Tuning an antibody against a MarR family regulator

The target is a MarR family transcriptional regulator from Sulfolobaceae: MINMLKQKRYLLFSPEGEILIFLYKNPGFHNIDEISESTRIPRSTISQKIPELQIYELIEVEQREEKRGKLTKTITYVKLSDKGKEFVKNKLKEL

The starting antibody Fv, numbered sequentially along each chain: VH: QVQLVQSGAEVKKPGASVKVSCKVSGYTNGLYLAHWVRQAPGKGLEWMGGFFLGLDIGIYAQKFQGRVTMTEDTSTDTAYMELSSLRSEDTAVYYCATQNLIQKSPAAFGPWGQGTLVTVSS VL: QSVVTQPPSVSAAPGQKVTISCSGSSSNIGDNSVSWYQQLPGTAPKLLIYDDNKRPSGIPDRFSGSKSGTSATLGITGLQTGDEADYYCGTADDKEKERVFGGGTKLTVL

The predicted pose of the binder on its target:
Amino acid sequence: MINMLKQKRYLLFSPEGEILIFLYKNPGFHNIDEISESTRIPRSTISQKIPELQIYELIEVEQREEKRGKLTKTITYVKLSDKGKEFVKNKLKEL
Amino acid sequence: QVQLVQSGAEVKKPGASVKVSCKVSGYTNGLYLAHWVRQAPGKGLEWMGGFFLGLDIGIYAQKFQGRVTMTEDTSTDTAYMELSSLRSEDTAVYYCATQNLIQKSPAAFGPWGQGTLVTVSS
Amino acid sequence: QSVVTQPPSVSAAPGQKVTISCSGSSSNIGDNSVSWYQQLPGTAPKLLIYDDNKRPSGIPDRFSGSKSGTSATLGITGLQTGDEADYYCGTADDKEKERVFGGGTKLTVL
Repeated sequence: MINMLKQKRYLLFSPEGEILIFLYKNPGFHNIDEISESTRIPRSTISQKIPELQIYELIEVEQREEKRGKLTKTITYVKLSDKGKEFVKNKLKEL
Repeated sequence: QVQLVQSGAEVKKPGASVKVSCKVSGYTNGLYLAHWVRQAPGKGLEWMGGFFLGLDIGIYAQKFQGRVTMTEDTSTDTAYMELSSLRSEDTAVYYCATQNLIQKSPAAFGPWGQGTLVTVSS
Repeated sequence: QSVVTQPPSVSAAPGQKVTISCSGSSSNIGDNSVSWYQQLPGTAPKLLIYDDNKRPSGIPDRFSGSKSGTSATLGITGLQTGDEADYYCGTADDKEKERVFGGGTKLTVL
């Protein structure tokens, strides 16, 4: 395993880092489609990273119910938390 | 095709401040650091600091900490560098330059602005 | 006084080859990529080499870069009078948490 987590550029070269930078640039809640379109990261990869980022309290997650015809869909929305903002700022300053 | 155009030359007295502008156009997706680099007459390049465009975060060389402020007006895509308490040794050409930090083919500093001569004399 | 040093000047005749050295430490050149800049008289610097040894589009292959340990080298072959310029290496320094340039090398083509 590459020791990527210790590298000063980890934030820049990981899917987690790209998601966090997107949320820093674009305050407020965004759904996974919006993040995927902007970052070019596949939806499935973003979905895999959300629980990890949430456990570290770097993001806030909301599940929103939206109607699509007769069906109600649960759409996941995320935004950068206050702790996440501080984390991103500190990692960028280490560059 | 990022392009950087800087404000014109300035003459200042010791103790004054100067604010140099750098209009950035052709901006693409990415994480851009706008660097400020100065060059005294007949001397080498000296890094002053950088500003993360769109993120309102500046990093400053220790030598200039407390005298330099780097900002951006996102409505005009213009970066600014302000240097206060000017001395004669601050006479230099001041350059802005960009770096895209998230790039699959990383690049160093480039492109550069044309430079802004700041002369500090009594 | 720069933590990264270059010879102050080098010279050679048209058609010849020169190298310009850039010496640093493990916290800068050792752990970080090196770039090279050409500054023609009266102009802004221009990126010549990035990522130790890569050329941007439009830079001819007679310009080359290499790195070994804590030292980097710019090579220029087939010297032309238009190559007369100042040359700077640049890198990051992890210890100082700053970007740093070498002191610069004046190339004279005689």

All structures and changes in binding described here are predicted, not measured.

The first mutant, with heavy-chain Phe52Leu, Ile57Phe and Leu101Asn, is predicted to bind worse than the starting design, our initial template. In the template, Phe52 rests on the target's Leu92, Ile57 lies against its Tyr24, Lys89 and Lys93, and Leu101 grazes its Arg9, Leu12 and Leu95. The mutant cannot be placed reliably, so its contacts are unknown.

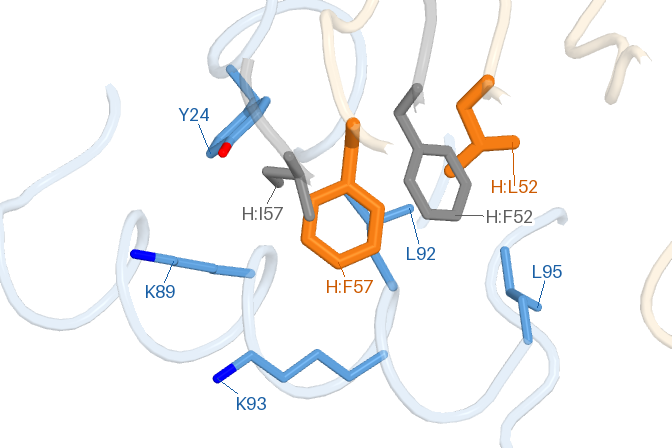
Heavy-chain Ile57Phe and Phe52Leu near the target's Tyr24, Leu92 and Lys93, with old side chains gray, new ones orange and target residues blue. Here and below, any dashes link polar atoms that lie close in one sampled model; the text follows the consensus of the predictions, so the two can differ.

Heavy-chain Gly30Phe and Ile57Val with light-chain Ala92Phe are predicted to reduce affinity. Gly30 hydrogen-bonds through its backbone to the target's Lys25, while Ala92 has no lasting contact. Two new rings may be hard to accommodate, but no dependable pose emerges to separate their effect from the trim at 57.

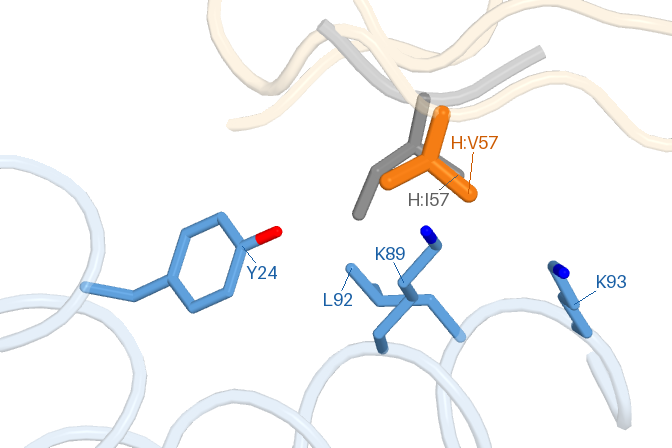
Heavy-chain Ile57Val beside the target's Tyr24, Lys89, Leu92 and Lys93.

With heavy-chain Gly30Asp, Leu31Gly and Phe52Tyr, computed affinity comes out far behind the template's. Leu31 and Phe52 both cover the target's Leu92. The mutant's placement is uncertain, but deleting one side chain and adding a hydroxyl to the other plausibly spoils that greasy contact.

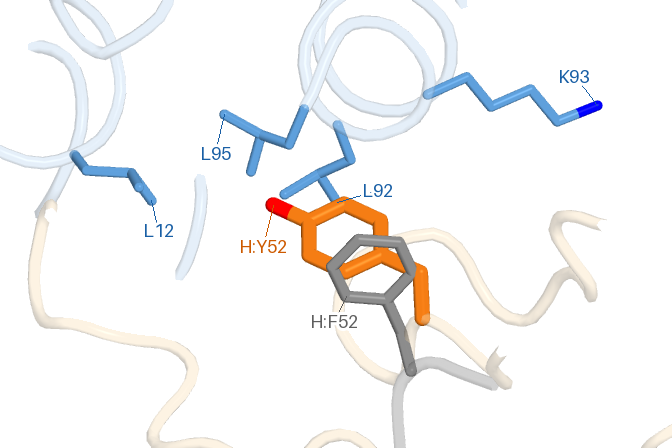
Heavy-chain Phe52Tyr, overlaid on the template's pose, near the target's Leu92 and Leu95.

Under heavy-chain Leu55Glu, Gly58Pro and Leu101Tyr, the interface is expected to become much weaker. Leu55 leans on the target's Tyr24 and Lys25, and Gly58 just brushes its Lys93. Glutamate beside a lysine sounds attractive, yet may replace useful nonpolar packing. Without a trustworthy pose, that remains a guess.

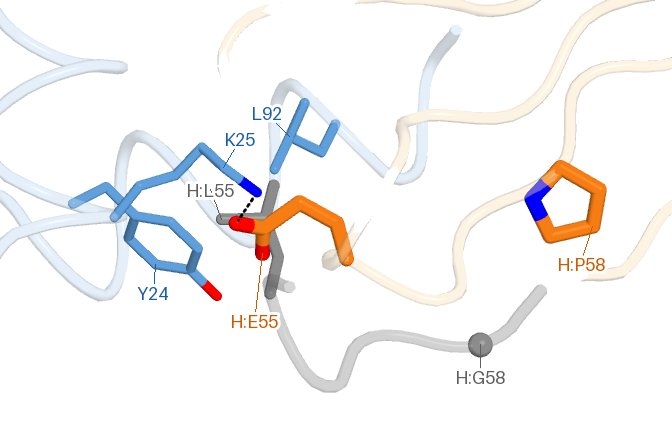
Heavy-chain Leu55Glu and Gly58Pro with the target's Tyr24, Lys25 and Leu92.

Heavy-chain Gly30Glu and Leu55Ile with light-chain Asp94Tyr are expected to make a looser binder. Asp94 forms a salt bridge with the target's Lys8, which uncharged tyrosine cannot keep, and isoleucine moves the branch of the side chain facing the target's Tyr24. Either could matter, though the new contacts are unresolved.

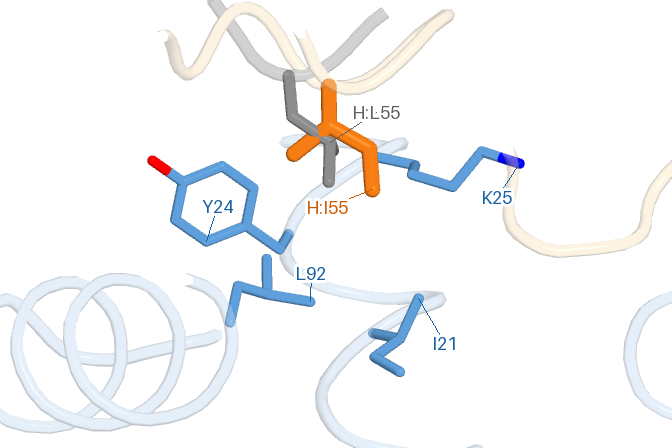
Heavy-chain Leu55Ile near the target's Ile21, Tyr24, Lys25 and Leu92.

For heavy-chain Ile57Val and Leu101Met with light-chain Asn32Glu, the predicted verdict is stabilizing for binding. Asn32 offered a hydrogen bond to the target's Lys8, whereas Glu32 forms salt bridges with both Lys8 and Arg9. Flexible Met101 settles against the target's Leu95, which leucine only skimmed. Val57 keeps isoleucine's partners and adds the target's Leu92, now also reached by heavy-chain Leu55. Charge pairing and closer packing may both contribute, and this mutant becomes the template.

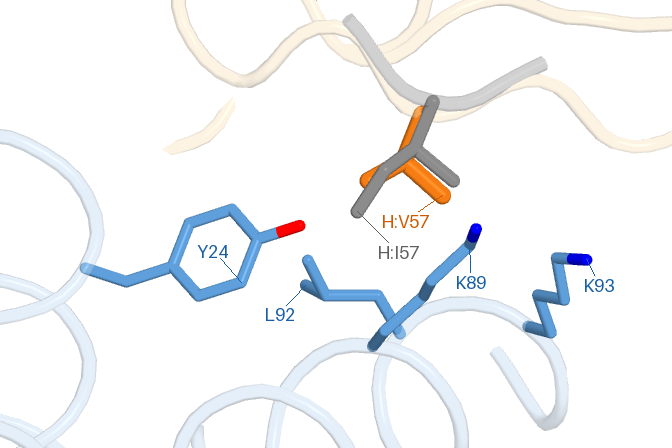
Heavy-chain Ile57Val among the target's Tyr24, Lys89, Leu92 and Lys93.

Relative to this new template, the heavy-chain Leu31Asn, Leu55Tyr and Ile59Val mutant is computed to bind far worse. Both leucines touch the target's Leu92, and Ile59 lies along its Lys93. The swaps make these contacts more polar, bulkier and shorter, respectively, which may disrupt a snug fit. No clear binding mode is found.

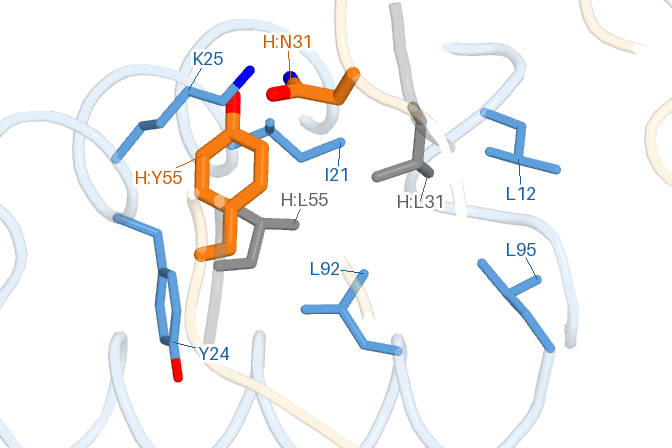
Heavy-chain Leu55Tyr and Leu31Asn, overlaid on the template's pose, near the target's Tyr24, Lys25 and Leu92.

Heavy-chain Phe52Trp, Leu55Pro and Ile59Thr with light-chain Glu32Ile are modelled as strongly affinity-reducing. In the template, Phe52 now spans the target's Leu92 and Leu95, and tryptophan may be too large there. The other swaps shorten two packing side chains and remove the charge paired with the target's Lys8 and Arg9. The pose is too uncertain to apportion blame.

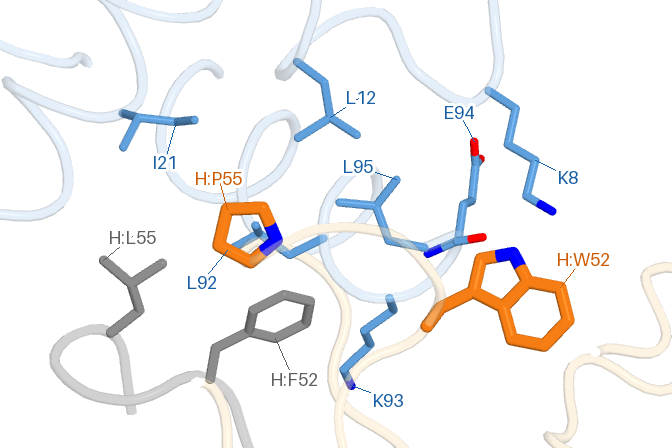
Heavy-chain Leu55Pro and Phe52Trp, overlaid on the template's pose, with the target's Ile21, Leu92 and Leu95.

The expected affinity of the heavy-chain Phe52Ile, Leu55Arg and Val57Gln mutant falls well short of the template's. All three original residues, in the second heavy-chain binding loop, gather around the target's Leu92. Losing a ring and bringing in charged and polar groups probably suits that surface poorly, although no firm pose confirms it.

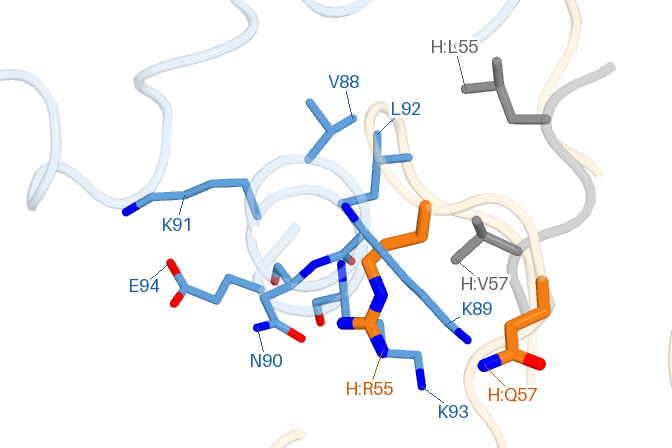
Heavy-chain Val57Gln and Leu55Arg, overlaid on the template's pose, near the target's Lys89, Leu92 and Lys93.

Heavy-chain Gly30Arg, Phe52Ser and Gly54Lys with light-chain Asp94Ile are predicted to weaken the interface greatly. Both glycines sit at the edge of the target's Lys25 in the template, so positive charges there may be repelled. The mutant also gives up the ring on the target's Leu92 and Leu95 and a salt bridge to its Lys8, and it has no convincing placement.

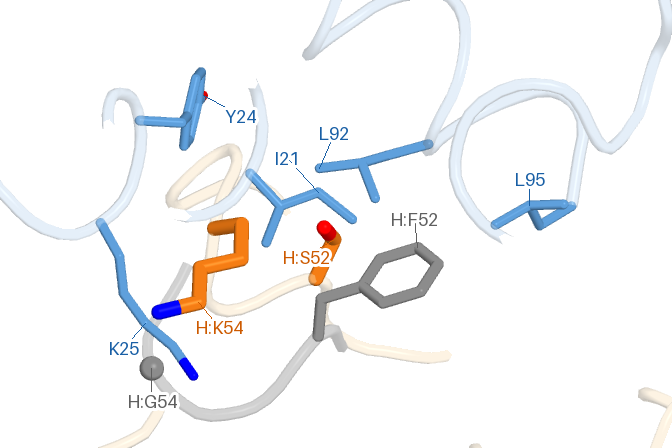
Heavy-chain Gly54Lys and Phe52Ser, overlaid on the template's pose, near the target's Lys25, Leu92 and Leu95.

Heavy-chain Gly58Pro and Ile102Arg with light-chain Ser33Asp are expected to give a tighter binder. Ile102, which began against the target's Leu12, has no steady partner in the template, while the longer arginine lightly touches the target's Leu11, Leu12, Phe13, Glu18 and Ile21. Asp33 edges up to the target's Arg9, a complementary charge, where serine held no contact. Pro58 skims the target's Lys93 as glycine did. Such faint contacts do not fully explain the gain, but the mutant becomes the template.

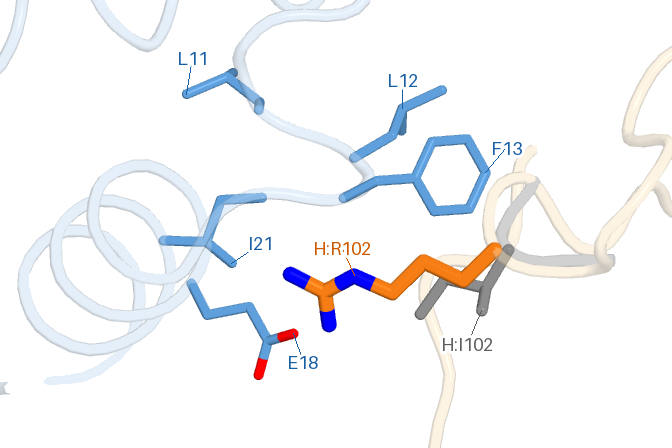
Heavy-chain Ile102Arg with the target's Leu11, Leu12, Phe13, Glu18 and Ile21.

For heavy-chain Leu55Arg, Met101Phe and Arg102Val, the computed verdict is strongly destabilizing. Charge again replaces the leucine facing the target's Tyr24, Lys25 and Leu92, a rigid ring replaces the methionine on its Leu95, and valine lacks arginine's reach. Any of these could hurt, and the model cannot position the mutant with confidence.

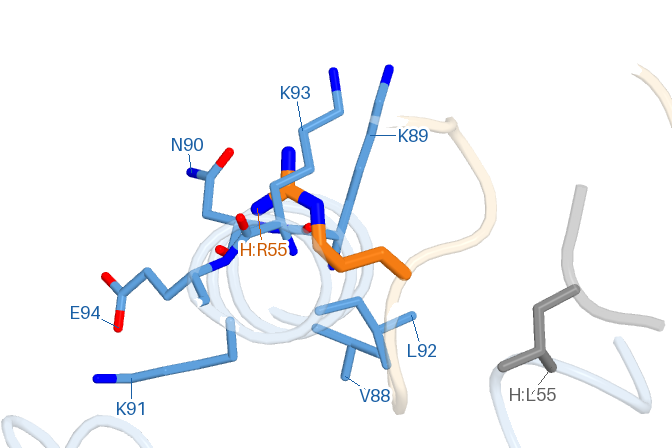
Heavy-chain Leu55Arg, overlaid on the template's pose, near the target's Lys89, Leu92 and Lys93.

The mutant with heavy-chain Gln103Ser, Lys104Arg and Pro106Leu plus light-chain Lys95Asn is predicted to bind better than the template. Arg104 lies against the target's Phe13, where lysine had no steady contact, and arginine's flat tip generally suits aromatic rings. Leu106 packs along the target's Arg9, which proline only grazed, and heavy-chain Arg102 gains a hydrogen bond to the target's Leu11 backbone. Ser103 brushes Phe13 as glutamine did, and light-chain position 95 stays out of contact. The third heavy-chain loop seems better seated, and all four swaps join the template.

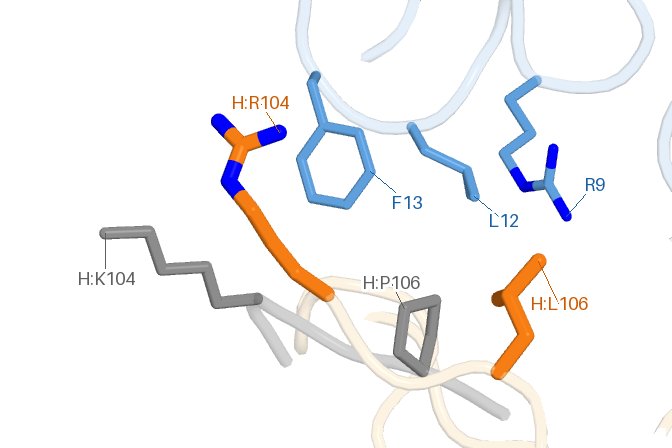
Heavy-chain Pro106Leu and Lys104Arg beside the target's Arg9, Leu12 and Phe13.

Heavy-chain Gly30Arg, Phe52Tyr and Leu106Phe are predicted to reduce affinity sharply. Gly30 by now has no stable contact, but the other swaps alter the packing on the target's Leu92, Leu95 and Arg9. No reliable pose results. Tyrosine at 52 has now accompanied two large losses, though never on its own.

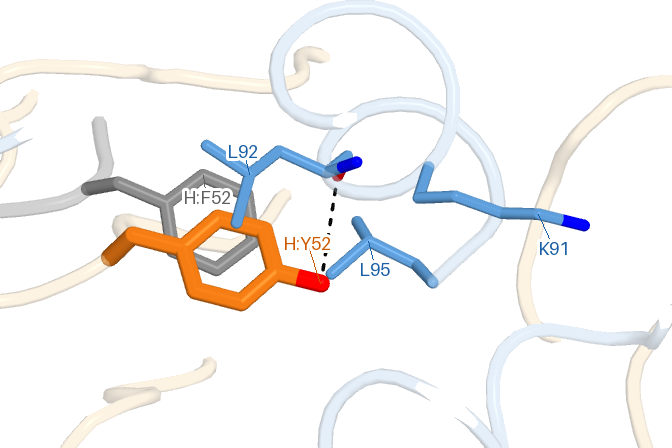
Heavy-chain Phe52Tyr near the target's Lys91, Leu92 and Leu95.

With heavy-chain Gly30Thr, Val57Ile and Met101Leu, modelled affinity comes out behind the template's. Thr30, like glycine, holds no contact. Ile57 touches the target's Lys89 but loses its Leu92, and Leu101 only skims its Leu12, Phe13 and Leu95. Heavy-chain Leu31 and Leu55 also leave Leu92, and Phe52 leaves Leu95. A new salt bridge from light-chain Asp33 to the target's Arg9 apparently cannot compensate. Since positions 57 and 101 revert to their starting residues here, the loss suggests that valine, methionine or both support the hydrophobic cluster. The template stays.

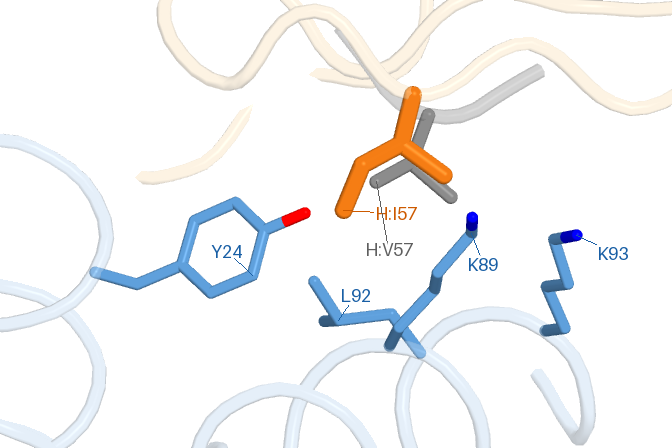
Heavy-chain Val57Ile with the target's Tyr24, Lys89, Leu92 and Lys93.

The best design carries heavy-chain Ile57Val, Gly58Pro, Leu101Met, Ile102Arg, Gln103Ser, Lys104Arg and Pro106Leu, plus light-chain Asn32Glu, Ser33Asp and Lys95Asn. It has a confidently modelled interface and is predicted to bind far better than the start.

Its sequence is: VH: QVQLVQSGAEVKKPGASVKVSCKVSGYTNGLYLAHWVRQAPGKGLEWMGGFFLGLDVPIYAQKFQGRVTMTEDTSTDTAYMELSSLRSEDTAVYYCATQNMRSRSLAAFGPWGQGTLVTVSS VL: QSVVTQPPSVSAAPGQKVTISCSGSSSNIGDEDVSWYQQLPGTAPKLLIYDDNKRPSGIPDRFSGSKSGTSATLGITGLQTGDEADYYCGTADDNEKERVFGGGTKLTVL

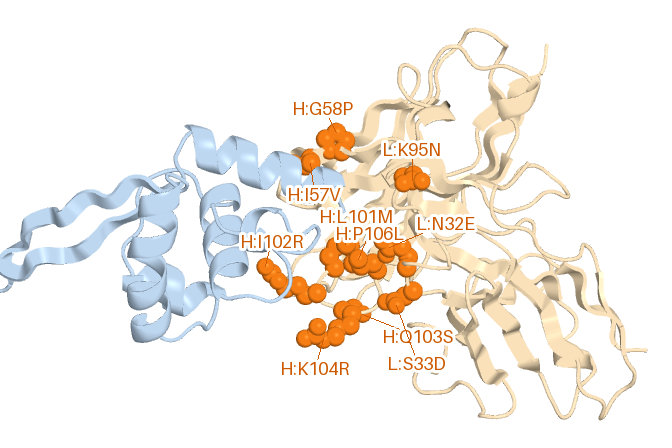
The whole final complex, with the target pale blue, the binder pale orange and side chains that differ from the start as orange spheres.

The predictions favor a close nonpolar fit around the target's Tyr24, Lys25, Leu92, Lys93 and Leu95. Heavy-chain Leu31, Phe52, Leu55, Val57 and Ile59 supply it, with flexible Met101 on Leu95. Even the two lysines are met by hydrophobic side chains.

At the target's Lys8 and Arg9, they favor acids: light-chain Glu32 pairs with both and Asp94 with Lys8, while heavy-chain Leu106 packs along Arg9. Arginines serve elsewhere, with heavy-chain Arg102 hydrogen-bonding to the target's Leu11 and Leu12 backbone, heavy-chain Arg104 resting on its Phe13, and light-chain Arg99 hydrogen-bonding to its Leu95 backbone.

The predictions disfavor adding charge, polarity or bulk to the nonpolar cluster, and removing the light-chain acids. Every mutant that changes heavy-chain Gly30, Phe52 or Leu55 is computed to bind worse. Because the swaps always come in groups, these preferences are inferences from combinations.